# Designing a minibinder against a Desulfomicrobium chalcone isomerase domain protein

The target is a chalcone isomerase domain-containing protein from Desulfomicrobium, and the sequence used may cover just one domain.

Target sequence: MKGFLRAWLLVLLLAADALSAPAHLYRYMDNPQPVGSGNLRFLVWNVYTATLYAPAGSWRPDGPFALHIVYHMELKGADIATRSIEEMRRQGLDDPETLRRFGARMEAIFPDVVKDMTLTGVRDRAGGTLFYRDGVFIGAIREKEFTDRFFDIWLSPETSEPELRARLLGGS

The starting design is a helical minibinder of 82 residues.

Starting sequence: DDAEEHERKARFLKMLLENENNRQHSIKELKEMKKRFKKEGSPQAKKNVKIIDELVDALEKKDLSERTVARVLDFLQRVLSE

Here is the predicted structure of the unmutated complex.
Amino acid sequence: MKGFLRAWLLVLLLAADALSAPAHLYRYMDNPQPVGSGNLRFLVWNVYTATLYAPAGSWRPDGPFALHIVYHMELKGADIATRSIEEMRRQGLDDPETLRRFGARMEAIFPDVVKDMTLTGVRDRAGGTLFYRDGVFIGAIREKEFTDRFFDIWLSPETSEPELRARLLGGS
Amino acid sequence: DDAEEHERKARFLKMLLENENNRQHSIKELKEMKKRFKKEGSPQAKKNVKIIDELVDALEKKDLSERTVARVLDFLQRVLSE
């Protein structure tokens, strides 16, 4: 009996690892699986660990997919929004009104983060972006242009973090 | 472009250091680097120890001036590229 239960627990742990996608992702895609994972490093610091999830672990740019971020440092939500806008601008978003509007919407949604807190951005089938903090819904921006520009921060070939992009896409 | 990238990194570094917990973590990392340089003992490592002492002192005093932030950035970029 005890040996049988330990073997059962081992099987459950292995199955749980294979199905370890955040539970809220199952609303947006079938069989969410990790595509890849990487760290945003800045100088000597690991700022966060990011994991890209997609149906069967197979990323398609038009979605659905999700970027799950575990923070290792503290950041203000307003600063996360500002840095996101800086990267969108660097990647060619030039319209000042669009930049201001996207920044304001992110600032209204993004919380301050502390060590071990998670933020997840989900691209749904309709091209909208939904945000989760520690698995709890905190807001949505349902504009395809925002969604494309937002996930391009990590996933565009023009990203300022090409090594992180390579890791997120499975090292390929 | 290099100047713009350096300025962006300096702004991000200042933003990180303005948070007390992040700043204390940064001081801890610099002190760990200092221990490694002291063990190495080369002439350059001794210079790095002195620089780290100056940077840690500035950060403990909450000196987040553009000069201090640039010194932290430039030092770390150099050491990490070696």

The site on the target includes a hydrophobic stretch, in which strand residues F42 and W45 flank loop residues L43 and V44. Another loop supplies M73, E74 and L75, and a helix presents D79, T82, R83, E86 and R90.

All structures and binding outcomes here are computational estimates, and none has been measured. Each mutant is made from, and compared with, the best design so far, called the template. Replacements always refer to the binder.

## Around the target's hydrophobic stretch

Q: Is the predicted effect of S26Y on affinity positive, negative or null?

A: Negative. S26, in the binder's second helix, lies against the target's W45 and forms a hydrogen bond with it. Tyrosine keeps the contact but not the bond, and its ring may be too bulky for a spot that serine fits. The starting design remains the template.

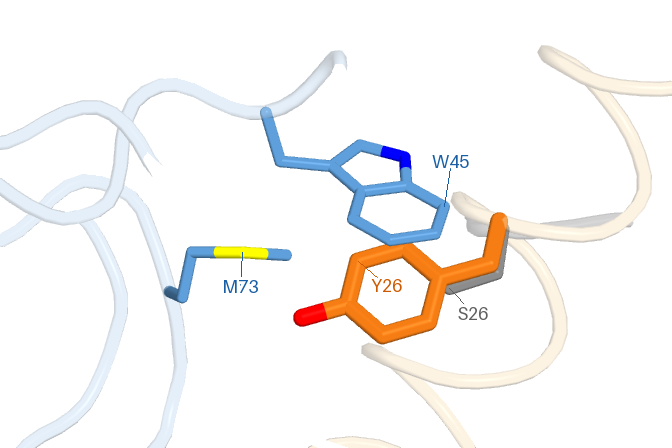
S26Y beside the target's W45 and M73, with the old side chain in gray, the new one in orange and target residues in blue. Here and below, any dashes link polar atoms that lie close in one sampled model; a bond that most other predictions lack is treated as absent in the text.

Q: In which direction is L80F expected to shift affinity?

A: Downward. Leucine and phenylalanine both reach the target's L43 and V44 from the fourth helix, while the mutant loses a contact between binder N22 and target E74. The larger ring finds no new partner and may nudge the binder out of its fit. L80 stays.

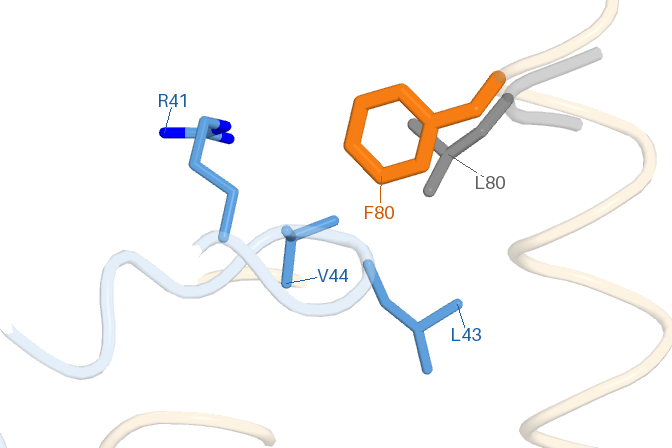
L80F with the target's R41, L43 and V44.

Q: Is K9L/S26Y predicted to outperform the template?

A: No, it falls far short. In the first helix, L9 touches the target's F42 as the lysine does. Y26 again lacks the hydrogen bond to W45, though it now reaches M73, and binder E29 also meets W45. The drop exceeds that of S26Y alone, suggesting that K9L adds a cost the contacts do not explain. Neither replacement is kept.

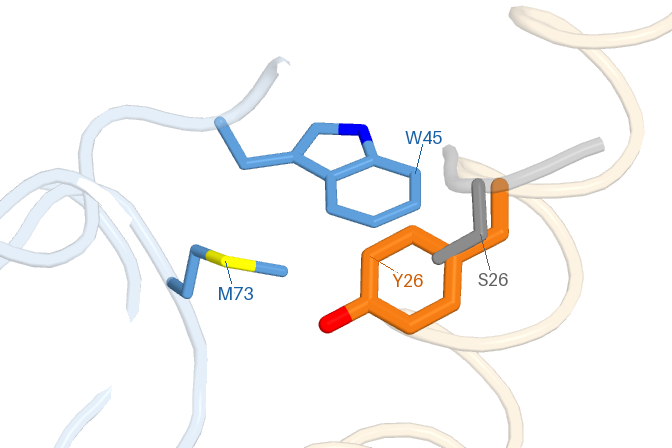
S26Y, from the K9L/S26Y mutant, near the target's W45 and M73.

## The target's M73 and E74 loop and its neighbors

Q: Does N21K/E29K have a positive, negative or null effect on computed affinity?

A: Positive. Both positions lie in the second helix. K21 trades asparagine's hydrogen bond with the target's E74 for a salt bridge, while K29 rests against V44 as the glutamate does. Binder L16 and L17 gain contact with W45, and R8 comes near the target's like-charged R90. The S26 hydrogen bond disappears, as do the contacts of binder F12 with V47 and of N22 with the side of E74.

Pairing opposite charges at E74 is a plausible source of the gain, but the replacements are not tested separately. This mutant becomes the template.

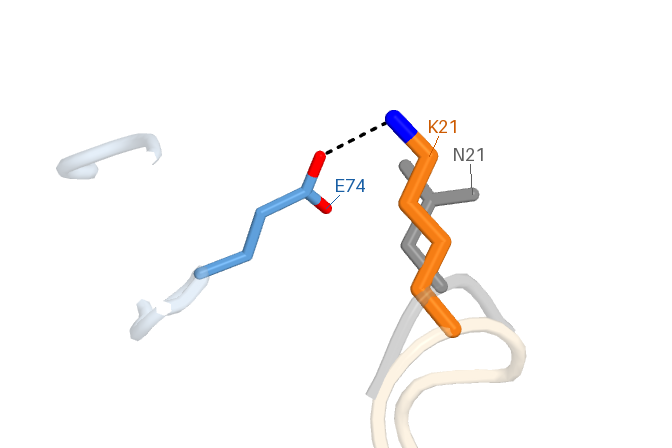
N21K next to the target's E74.

Q: Which way does L16I move predicted affinity?

A: Upward. Both side chains extend from the first helix to the target's F42, W45 and M73, and the only other change is that binder N22 leaves W45. The contacts therefore do not explain the gain, although isoleucine branches closer to the backbone and may fill this hydrophobic space more snugly. The template now carries N21K, E29K and L16I.

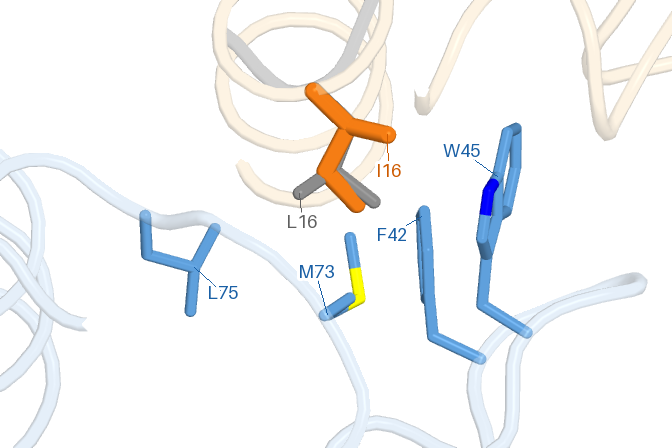
L16I among the target's F42, W45, M73 and L75.

Q: Does K9V/N19S beat the template in modelled binding?

A: No, it does far worse. V9 still touches the target's F42, and S19, in the loop after the first helix, retains the hydrogen bond to E74. The binder as a whole shifts, however. Its F12 leaves R83 and picks up W45 and V47, M15 reaches L75, L13 loses F42, and R8 loses R90. Either shorter side chain could favor this rearrangement, and both are discarded.

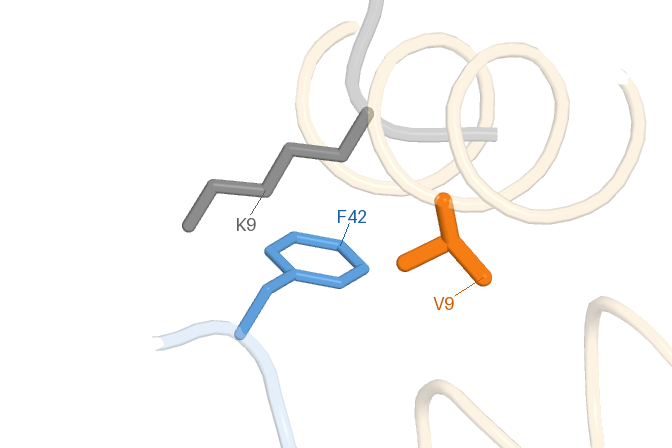
K9V by the target's F42, with the old binder laid onto the new pose.

## The target's aromatic pair, F42 and W45

Q: Is the expected effect of L13Y on affinity positive, negative or null?

A: Strongly negative. L13, in the first helix, nestles against the target's F42, L43 and W45. Tyrosine meets the same residues, but binder L17 loses W45 and N22 loses M73. A larger ring with a polar tip probably fits poorly here and pries its neighbors away. L13 is retained.

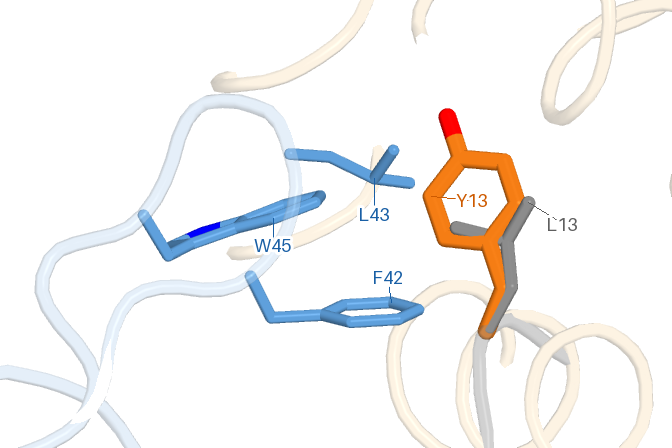
L13Y with the target's F42, L43 and W45.

Q: In which direction does K21L/S26D push computed affinity?

A: Sharply downward. L21 still touches the target's E74 but cannot form a salt bridge. D26 gains a hydrogen bond to W45, while binder H25 loses its bond to the V44 backbone. New contacts of binder F12 with V47 and L80 with V44 do not compensate. Losing the charge pair and placing a carboxylate by a hydrophobic surface could each hurt, so the template stands.

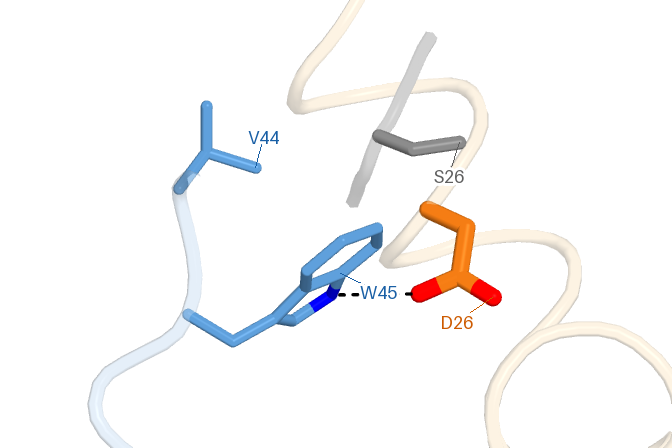
S26D beside the target's V44 and W45.

## The polar rim of the site

Q: Is R11N expected to bind better than the template?

A: No, the two are about level. R11, in the first helix, forms a salt bridge with the target's E86, which the shorter asparagine only grazes. That bridge appears to add little, perhaps because water competes for both charges. With no gain, R11 stays.

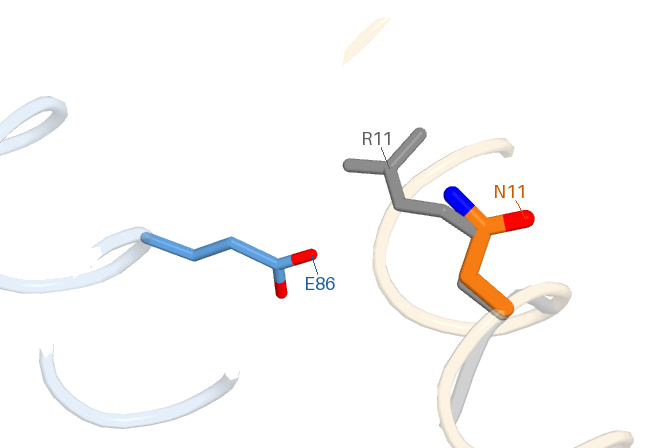
R11N facing the target's E86.

Q: Is the modelled effect of H25Y on affinity positive, negative or null?

A: Essentially null. H25, in the second helix, lies against the target's V44 and W45 and hydrogen-bonds to the V44 backbone. Tyrosine gives up the bond but keeps the packing, suggesting that a ring covering these residues is enough. The template keeps H25.

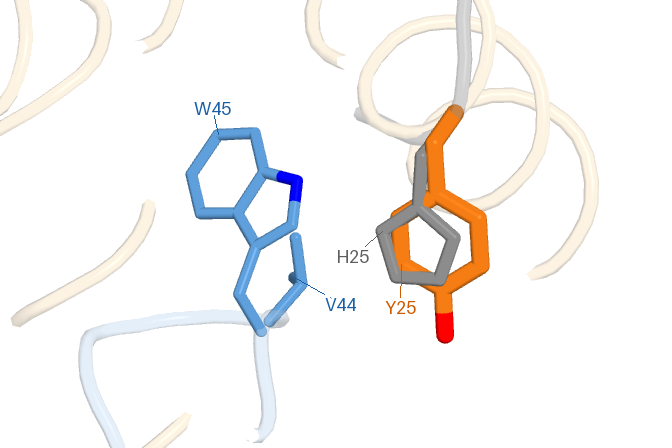
H25Y against the target's V44 and W45.

Q: Which way is N22D predicted to shift affinity?

A: Steeply downward. In the second helix, either residue touches the target's M73 and hydrogen-bonds to the E74 backbone. Aspartate, however, brings a negative charge close to the acidic E74, a likely source of repulsion. Binder H25 also loses its hold on V44, and L17 leaves W45. A restored S26 hydrogen bond and new contacts from binder F12 and L76 do not offset this, so N22 remains.

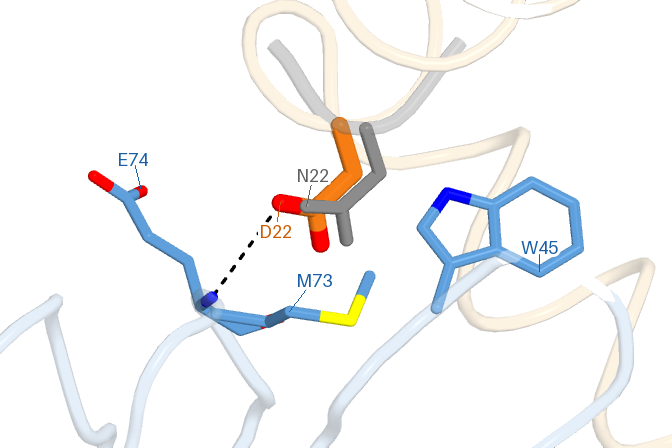
N22D near the target's W45, M73 and E74.

## The hydrophobic center and its flanks

Q: Does I16L/L76I outperform the template in predicted binding?

A: No, it trails by a wide margin. L16 keeps the target's F42 and M73 but misses W45. In the fourth helix, I76 keeps L43 and exchanges V44 for W45. Binder M15 loses T82, L17 loses W45, and H25 loses its backbone bond to V44. The result agrees with the earlier preference for isoleucine at 16, though L76I may share the responsibility. Neither is adopted.

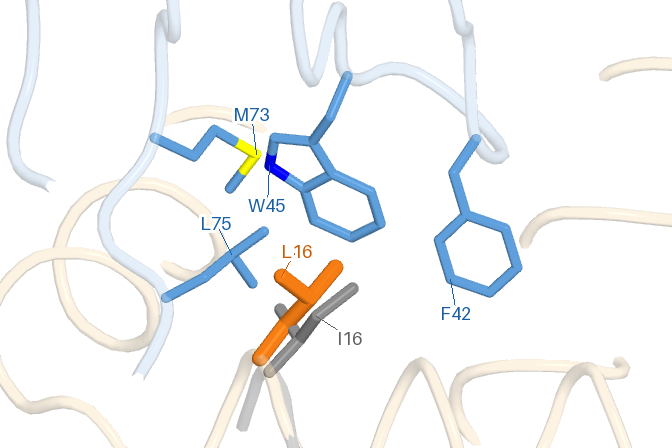
I16L surrounded by the target's F42, W45, M73 and L75.

Q: Is R8Q/H25D positive, negative or null for expected affinity?

A: Negative. Q8, in the first helix, removes the like-charge pairing with the target's R90 but also the packing against it, and only brushes R83. D25 forms a hydrogen bond with W45 in place of histidine's backbone bond and ring contacts, and binder L17 leaves W45. Since tyrosine is tolerated at 25, losing the ring is a plausible cause, but R8Q is not tested alone. The template is unchanged.

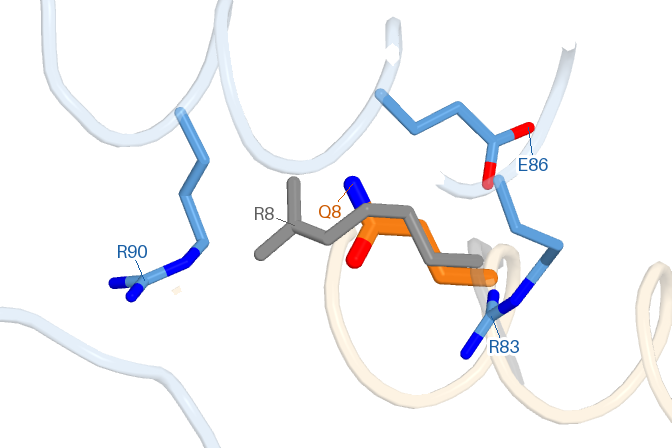
R8Q with the target's R83, E86 and R90.

Q: In which direction does I16F/L73N move modelled affinity?

A: Far downward. F16 touches the target's W45 and M73 but loses F42, while N73, in the binder's fourth helix, all but lets go of L43. Nearby contacts reshuffle, with binder L17 leaving W45, N22 leaving M73 and H25 losing its backbone bond. An oversized ring and a polar group at a hydrophobic contact could both contribute. Both replacements are dropped.

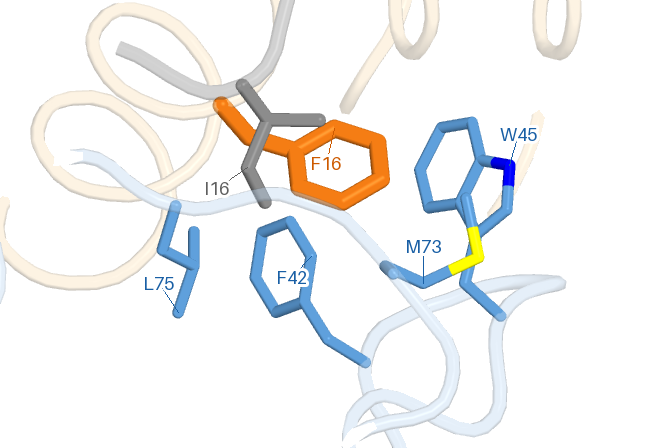
I16F amid the target's F42, W45, M73 and L75.

Q: Is M33F/N48D computed to outperform the template?

A: No, it performs about the same. M33, in the second helix, only skims the target's V44, and F33 makes no lasting contact. Neither residue at 48, in the third helix, engages the target. These positions seem too peripheral to matter much, and the template is retained.

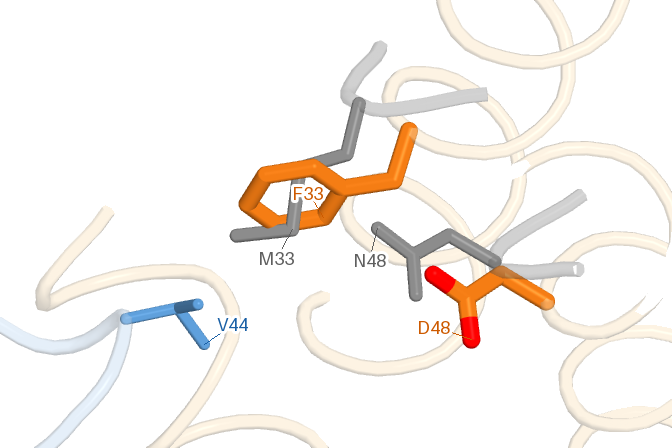
M33F and N48D, shown with the target's V44.

## What the target wants from a binder

The best design overall is L16I/N21K/E29K, which is predicted to bind far better than the starting design and has a confidently modelled interface.

Final sequence: DDAEEHERKARFLKMILENEKNRQHSIKKLKEMKKRFKKEGSPQAKKNVKIIDELVDALEKKDLSERTVARVLDFLQRVLSE

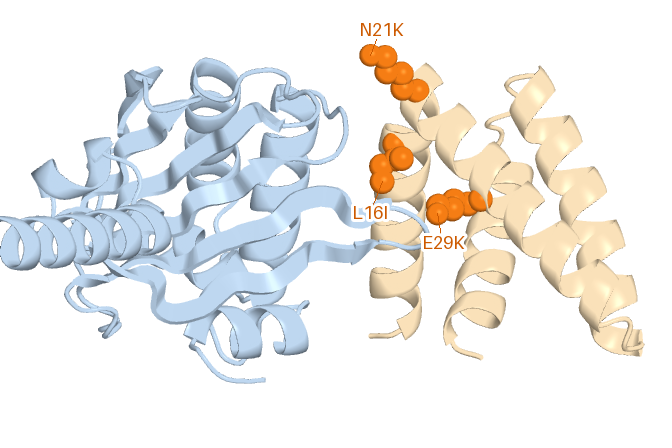
The whole final complex, with the target in pale blue, the binder in pale orange and side chains that differ from the start as orange spheres.

The predictions favor a closely fitted hydrophobic core over the target's F42, L43, V44, W45 and M73. Binder F12, L13, I16, L17, L73, L76 and L80 supply it, with isoleucine preferred at 16. Aromatic replacements at 13, 26 and 80 each lower predicted affinity, so extra bulk there is best avoided.

Around the target's E74, the predictions favor positive or neutral polar partners: K21, N19 and N22. Aspartate at 22 is strongly disfavored. K21 and K29 are supported as a pair, and the evidence for keeping K9 also comes only from double mutants.

Beside the target's V44 and W45, the favored arrangement is a ring at 25, either histidine or tyrosine, and a small serine at 26. Mutants with aspartate at either position fare worse, though each carries another replacement. The R11 salt bridge and positions 33 and 48 appear to leave more freedom.